A glutamine stood out on the target surface, a polar side chain just past a short loop and next to a stretch of leucine, alanine, methionine and valine. The target was a DUF3572 domain-containing protein from Aureimonas ureilytica, possibly a single domain of it, and the binder was an 80-residue minibinder. All structures were computed, and each change in binding reflects how a prediction model rated the interface, with nothing measured.

Target sequence: MRDRKTRSGKDAETIGIEALSFLASDQDLMQRFLDVTGIEADEVRTLVSHQSFFVGVLDFISAHEPTLMTFCGFAALQPDEVSNARRKLDAGW

Starting binder: MSEEEKIIEEFKKKIARIVKKIMKSSKKEKGKEMIELLAFLFAILGEKAIDSIEGLSEKGKKELKKVVKESYKKLLSLEN

Modelled complex:
Amino acid sequence: MRDRKTRSGKDAETIGIEALSFLASDQDLMQRFLDVTGIEADEVRTLVSHQSFFVGVLDFISAHEPTLMTFCGFAALQPDEVSNARRKLDAGW
Amino acid sequence: MSEEEKIIEEFKKKIARIVKKIMKSSKKEKGKEMIELLAFLFAILGEKAIDSIEGLSEKGKKELKKVVKESYKKLLSLEN
Repeated sequence: MRDRKTRSGKDAETIGIEALSFLASDQDLMQRFLDVTGIEADEVRTLVSHQSFFVGVLDFISAHEPTLMTFCGFAALQPDEVSNARRKLDAGW
Repeated sequence: MSEEEKIIEEFKKKIARIVKKIMKSSKKEKGKEMIELLAFLFAILGEKAIDSIEGLSEKGKKELKKVVKESYKKLLSLEN
């Protein structure tokens, strides 16, 4: 009924940053992300200033449920907080 | 132990784990561009995360940023 212990209260930008940090902590995941998106490693420096990049990061993590659950543990999030953050970043507000 | 000291200690452990993973990856010669990317993201996301931590004094933030910067230099030296 109450899930306060697992809710983070983090805003969408923070969740996006943590998602990228999660990928950066595992080179296999990062390489898969780059392969799927067609992004070159040296392009990431520029892309981190764009919210649409973080939408792509969240989409990648969410597409594979075990990865999503691992990320939620890493960042102390509920899965619906991730989907809510993705929606907010995608809308641009 | 104070809450600030707990926050600093936990963050240092997280830094150490990430650095160790990146260092293991650097043993692959084909991973140069990936290692540069991981080190870059480690540094910029680490500093952003430190600036966002509630409950840290400016001194505590400085201490953690110093650890991030030292770790980043170590990661870059592995590429040479």

At the start, the binder's second helix laid Met34, Leu37, Leu38, Phe40, Leu41 and Leu45 across the target, while Ser25 on its first helix hydrogen-bonded to that glutamine, target Gln27. Each candidate was made from, and compared with, the best design so far.

## Candidate 1: Lys14 and Glu33

Replacing binder Lys14 with Glu and Glu33 with Arg was expected to reduce affinity. Lys14 had grazed target Phe74, and Glu33 had rested on target Ala41 near the like-charged Asp42. The variant could not be placed reliably, so the effect of either charge reversal remained unclear, and neither was kept.

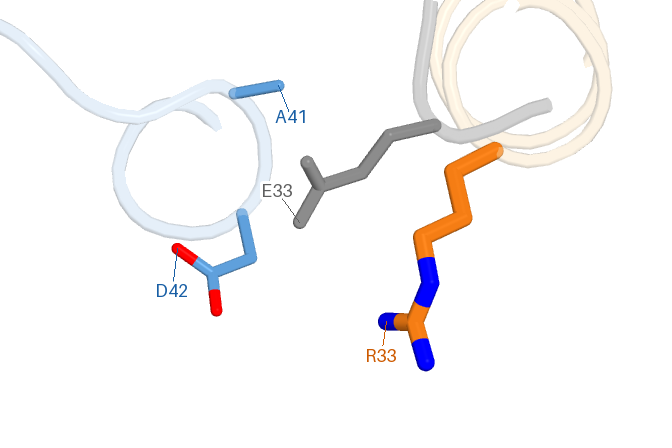
Glu33 to Arg, overlaid on the earlier pose near target Ala41 and Asp42, with the old side chain gray, the new one orange and target residues blue. Only one of the repeated predictions is pictured each time, with dashes for its possible hydrogen bonds; the text follows the consensus of the predictions, so the two can differ.

## Candidate 2: Phe40

With binder Phe40 changed to Trp, the modelled interaction got stronger. Phenylalanine had lain against target Arg45; tryptophan held that contact and also reached target Val48. The larger ring probably covered more nonpolar surface, and it was carried forward.

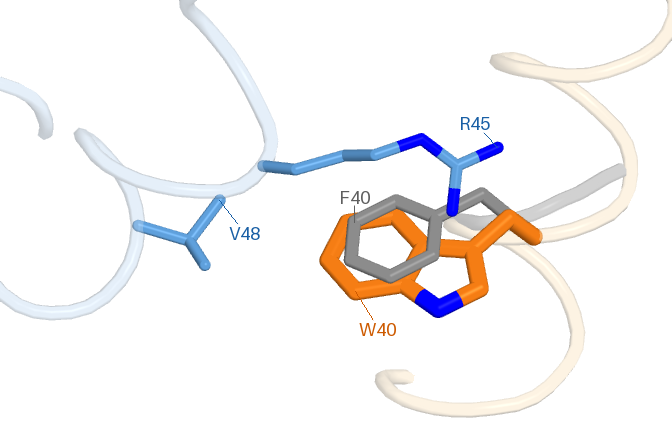
Phe40 to Trp, with target Arg45 and Val48.

## Candidate 3: Gly31 and Leu38

Binder Gly31 to Asp and Leu38 to Gln together were expected to enhance affinity greatly. Leu38 had nestled against target Ala24, Gln27 and Met30, whereas the glutamine hydrogen-bonded to Gln27 and the backbone of Ala24. Asp31, in the binder's loop, only brushed the target. The new bonds were a plausible cause, though this pair could not separate the contributions. Both replacements stayed.

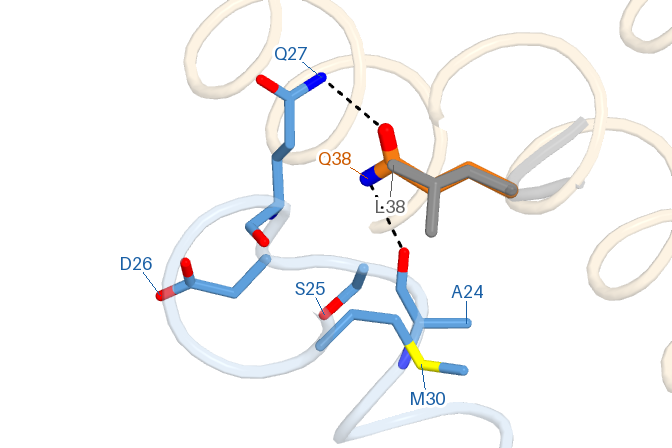
Leu38 to Gln, with target Ala24, Gln27 and Met30.

## Candidate 4: Ile35 and Leu37

The modelled interaction weakened when binder Ile35 became Val and Leu37 became Ile. Position 35 skimmed target Gln27 either way, and Ile37 kept leucine's contacts with target Ala41 and Val44 while adding Arg45. The contacts offered no explanation, and the pair was dropped.

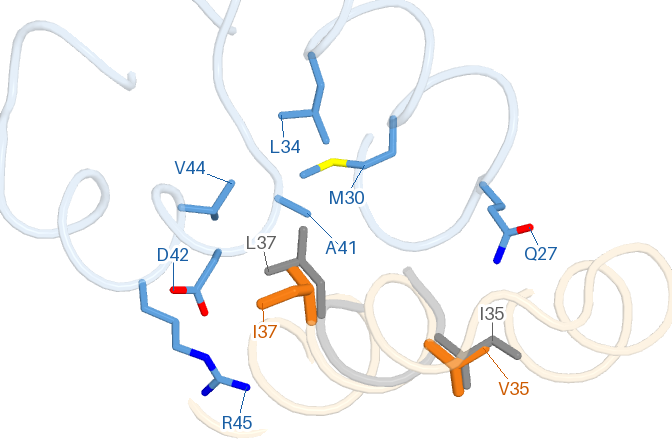
Leu37 to Ile and Ile35 to Val, with target Gln27, Ala41, Val44 and Arg45.

## Candidate 5: Lys21

Changing binder Lys21 to Ala left predicted affinity about the same. The lysine had leaned on target Ser25 and hydrogen-bonded to it, while alanine hardly reached it. That bond apparently counted for little, and the best design so far retained Lys21.

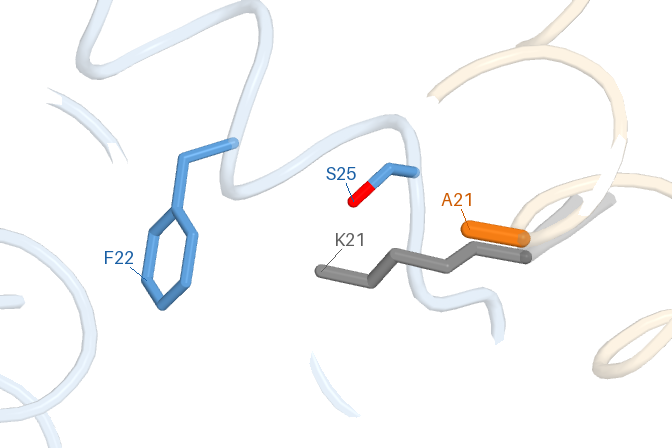
Lys21 to Ala, with target Phe22 and Ser25.

## Candidate 6: Ile35 and Ala49

Leucines in place of binder Ile35 and Ala49 were expected to enhance affinity. Position 35 remained marginal, but Leu49 met target Ile17 and Glu18, where alanine had made no lasting contact. Binder Lys14 also settled against target Phe74. Added packing at this end of the site may have accounted for the gain, although neither leucine was tested alone. Both were adopted.

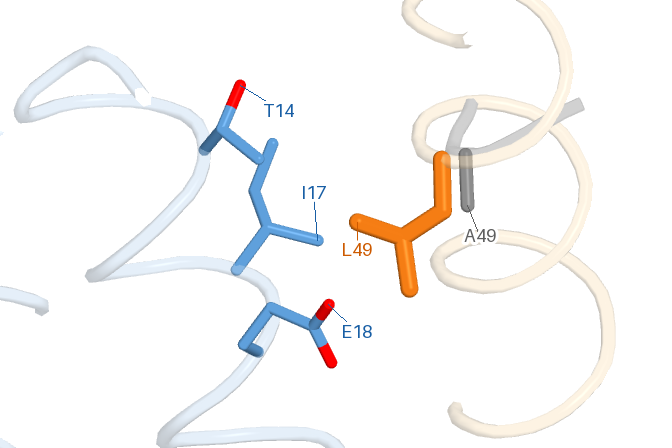
Ala49 to Leu, with target Thr14, Ile17 and Glu18.

## Candidate 7: Met34

Binder Met34 to Gly gave a weaker modelled interaction. Methionine had spanned target Gln27, Met30 and Gln31, leaving glycine with only a faint touch on Gln27. Binder Glu33 and Leu41 lost contacts too, suggesting that the methionine helped seat its helix. It stayed in place.

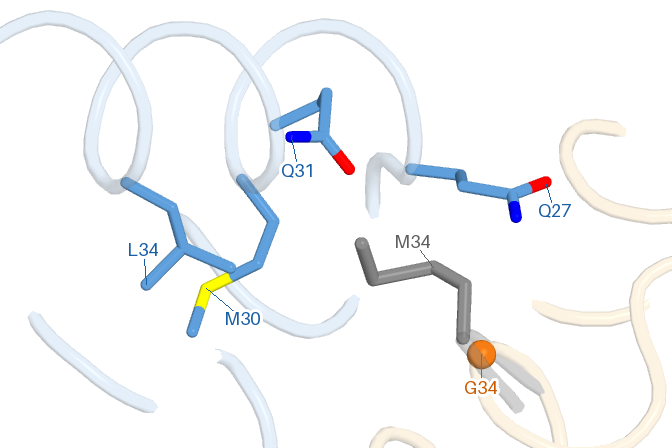
Met34 to Gly, with target Gln27, Met30 and Gln31.

## Candidate 8: Leu37 and Gln38

Binder Leu37 to Asn with Gln38 to Leu was expected to reduce affinity sharply. The binder shifted into a different pose: Asn37 left the leucine's site on target Ala41 and Val44 and took over the bond to the Ala24 backbone, while Leu38 lay on target Leu20 and Ala24. Swapping the polar and nonpolar positions seemed to misalign the helix, and the variant was discarded.

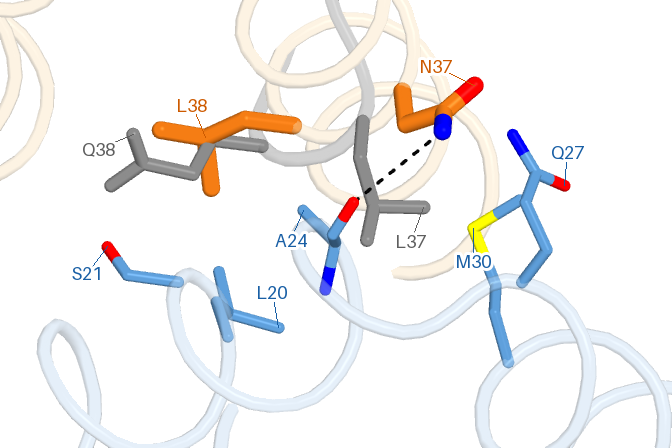
Leu37 to Asn and Gln38 to Leu, with the old binder overlaid on the new pose near target Leu20, Ala24 and Met30.

## Candidate 9: Met34

When binder Met34 became Trp, the modelled interaction got much weaker. The ring kept target Gln27 and Met30 but traded Gln31 for Leu34. As with glycine, binder Glu33 came off target Ala41 and binder Leu41 off target Leu20. Since both shrinking and enlarging it fared worse, methionine probably offered the fitting size and flexibility, and it was retained.

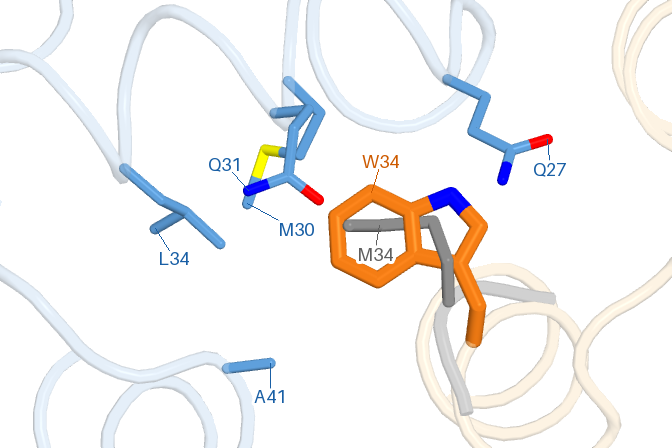
Met34 to Trp, with target Gln27, Met30, Gln31 and Leu34.

## Candidate 10: Glu33 and Glu36

Predicted affinity fell steeply with binder Glu33 to Ala and Glu36 to Arg. Alanine gave up the contact with target Ala41, and position 36 stayed at the fringe of target Arg45, now with a matching charge. The salt bridge from binder Lys28 to target Asp28 also disappeared. Lost packing or repulsion could have been responsible; both glutamates were kept.

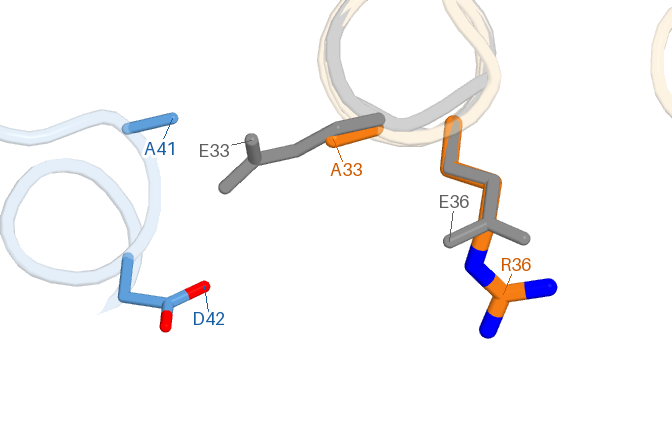
Glu33 to Ala and Glu36 to Arg, with target Ala41 and Asp42.

## Candidate 11: Met34 and Leu35

Binder Met34 to Lys and Leu35 to His made the modelled interaction far weaker. Lysine gained a hydrogen bond to target Gln31 but lost target Met30, and His35 remained as peripheral as the leucine. Binder Glu33 and Leu41 again shed contacts. A charged tip may have suited Met30 poorly, though the histidine could have contributed. Neither was carried forward.

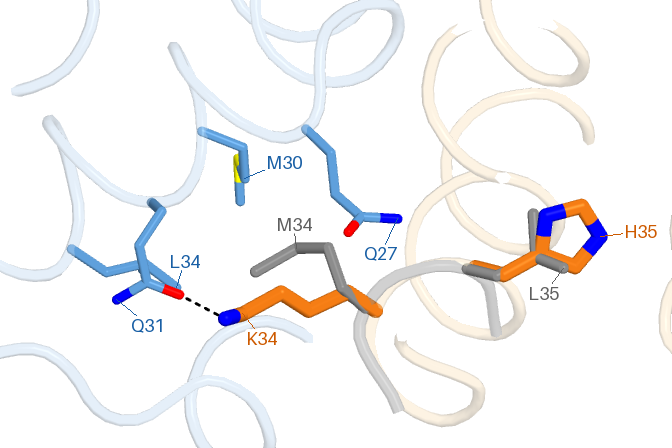
Met34 to Lys and Leu35 to His, with target Gln27, Met30 and Gln31.

## Candidate 12: Ile22 and Ser25

Changing binder Ile22 to Ser and Ser25 to Asn was expected to reduce affinity substantially. Ser22 largely gave up isoleucine's packing on target Ser25. Asn25 bonded to that residue's backbone and pressed more closely on target Gln27, which lost its bond to binder Gln38. The new polar contact apparently did not make up for the losses, and the pair was set aside.

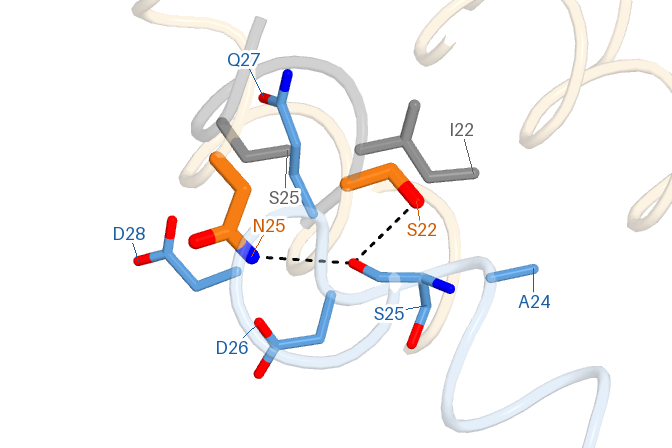
Ser25 to Asn and Ile22 to Ser, with target Ser25, Asp26 and Gln27.

## Candidate 13: Lys28 and Leu45

A weaker modelled interaction followed binder Lys28 to Arg and Leu45 to Trp. Arginine did not maintain the salt bridge to target Asp28. Trp45 hydrogen-bonded to target Glu18 but left Leu20, while binder Met34 and Leu41 both lost target Met30. The bulky ring may have lifted the helix, though it was not tested alone. Both replacements were dropped.

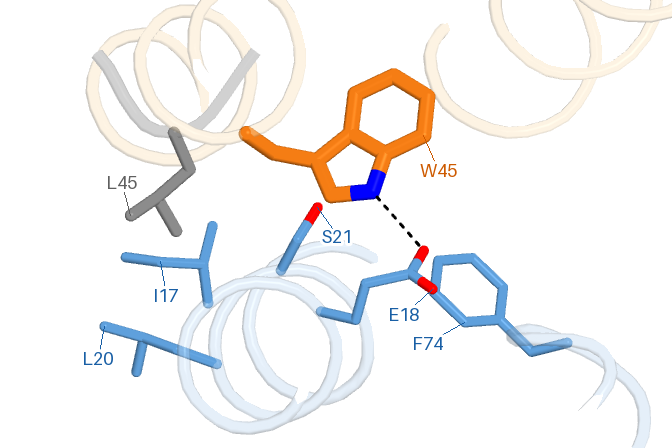
Leu45 to Trp, with target Ile17, Glu18, Leu20 and Ser21.

## Candidate 14: Ser25

Binder Ser25 to Glu was expected to enhance affinity. Serine had only grazed target Gln27; glutamate lay along target Asp26 and Gln27 and hydrogen-bonded to the Gln27 backbone. Binder Lys21 formed a salt bridge with Asp26, perhaps offsetting the closeness of the two acids. The gain came despite losing the bridge from binder Lys28 to target Asp28 and the bond from binder Gln38 to Gln27. Glu25 joined the best design so far.

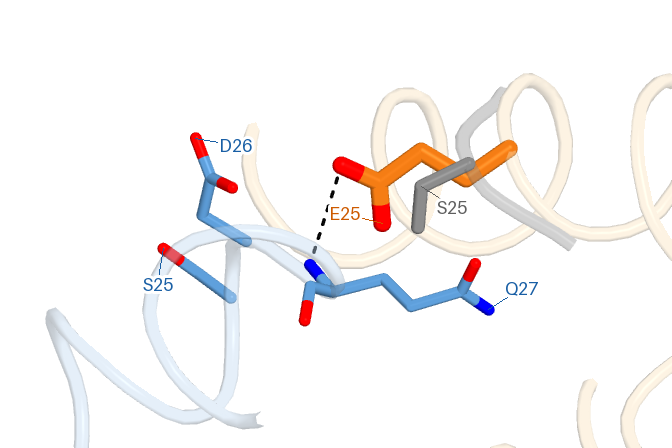
Ser25 to Glu, with target Ser25, Asp26 and Gln27.

## Candidate 15: Glu29 and Leu41

The modelled interaction got much weaker with binder Glu29 to Thr and Leu41 to Ile. Threonine turned a glancing contact with target Gln27 into a hydrogen bond. Ile41 held target Leu20, Ala24 and Met30 but lost Val44, and binder Leu45 slipped off target Ser21. Poorer nonpolar packing probably outweighed the new bond, and neither change was kept.

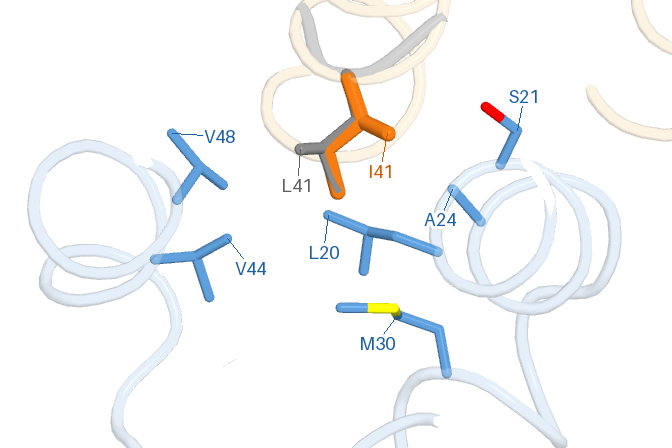
Leu41 to Ile, with target Leu20, Ala24, Met30 and Val44.

## Candidate 16: Lys21

Binder Lys21 to Ala, now alongside Glu25, was expected to reduce affinity. Alanine removed the salt bridge to target Asp26 and scarcely met target Ser25. The same replacement had been neutral earlier, which suggested that the lysine mattered once it sat by two neighbouring acids. Lys21 remained.

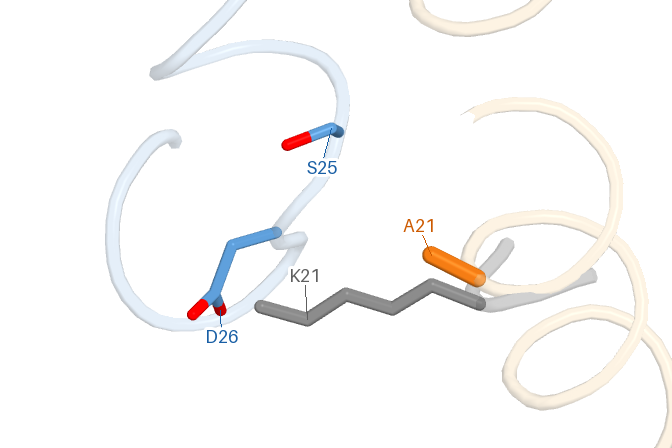
Lys21 to Ala, with target Ser25 and Asp26.

## Candidate 17: Arg17

The modelled interaction was essentially unchanged by binder Arg17 to Glu. Neither side chain had steady contact with the target, which probably explained the tolerance of a reversed charge. The best design so far kept its arginine.

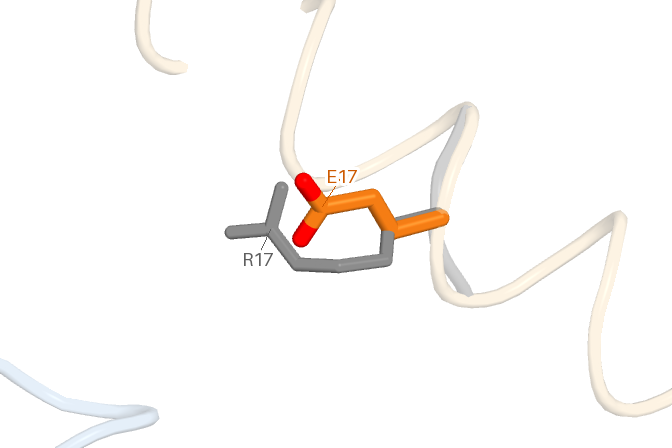
Arg17 to Glu, with no target residue near enough to be drawn.

## Candidate 18: Leu41

On its own, binder Leu41 to Ile was expected to reduce affinity greatly. Contact with target Val44 again vanished while Leu20, Ala24 and Met30 were held, and binder Ile22 left target Ser25. Isoleucine branches closer to the backbone and probably could not span the patch as leucine did. It was not adopted.

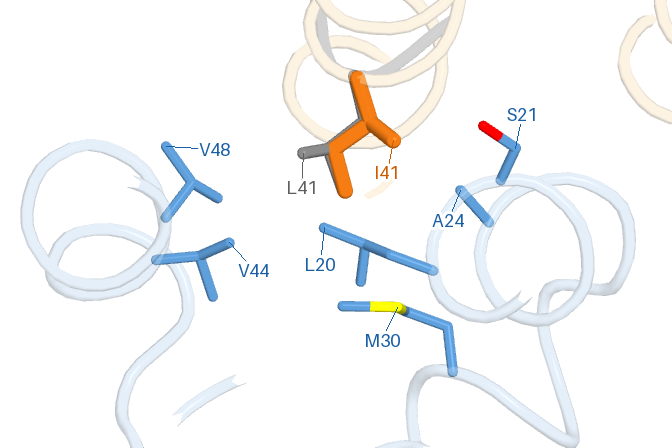
Leu41 to Ile, with target Leu20, Ala24, Met30 and Val44.

## Candidate 19: Gln38

Returning binder Gln38 to Leu left the modelled interaction far weaker. Leucine sat against target Ala24, Gln27 and Met30 but could not form the bond to the Ala24 backbone, and binder Ile22 and Glu25 lost contacts nearby. This single replacement supported the view that glutamine had driven much of the gain in candidate 3. Gln38 stayed.

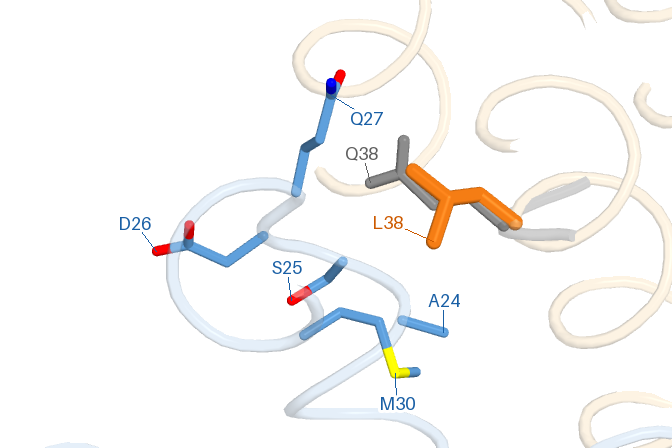
Gln38 to Leu, with target Ala24, Gln27 and Met30.

## The resulting design

The best design overall was candidate 14, carrying Ser25 to Glu, Gly31 to Asp, Ile35 to Leu, Leu38 to Gln, Phe40 to Trp and Ala49 to Leu. Its interface was predicted with confidence, and its expected affinity was far above that of the starting binder.

Final binder: MSEEEKIIEEFKKKIARIVKKIMKESKKEKDKEMLELQAWLFAILGEKLIDSIEGLSEKGKKELKKVVKESYKKLLSLEN

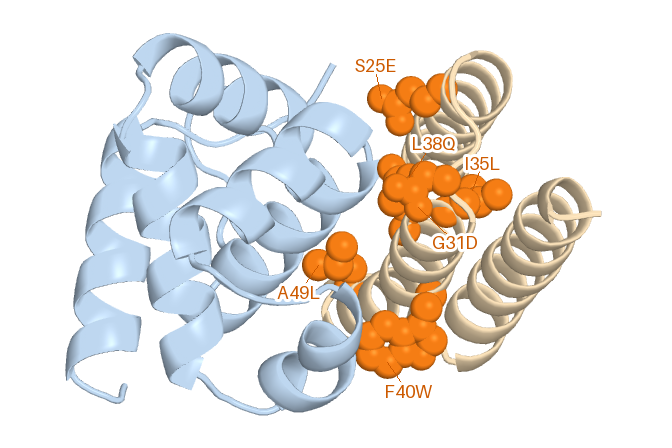
The whole final complex, with the target pale blue, the binder pale orange and side chains that differ from the start as orange spheres.

The predictions favored a closely fitted nonpolar face on the binder's second helix: Leu41 spanning target Leu20, Ala24, Met30 and Val44, a flexible Met34 over target Met30, and a large aromatic at 40 against target Arg45 and Val48. Binder Leu37, Leu45 and Leu49 completed that face, though their evidence came only from paired replacements. Near the target's loop, the predictions favored polar side chains that reached the backbone, binder Gln38 to target Ala24 and binder Glu25 to target Gln27, with binder Lys21 pairing with target Asp26.

They disfavored isoleucine at binder position 41, leucine at 38, glycine or tryptophan at 34, and removing Lys21 once Glu25 was present. Both pairs that replaced binder Glu33 also fared worse. A new hydrogen bond gained while nonpolar packing was lost repeatedly came with weaker predicted binding.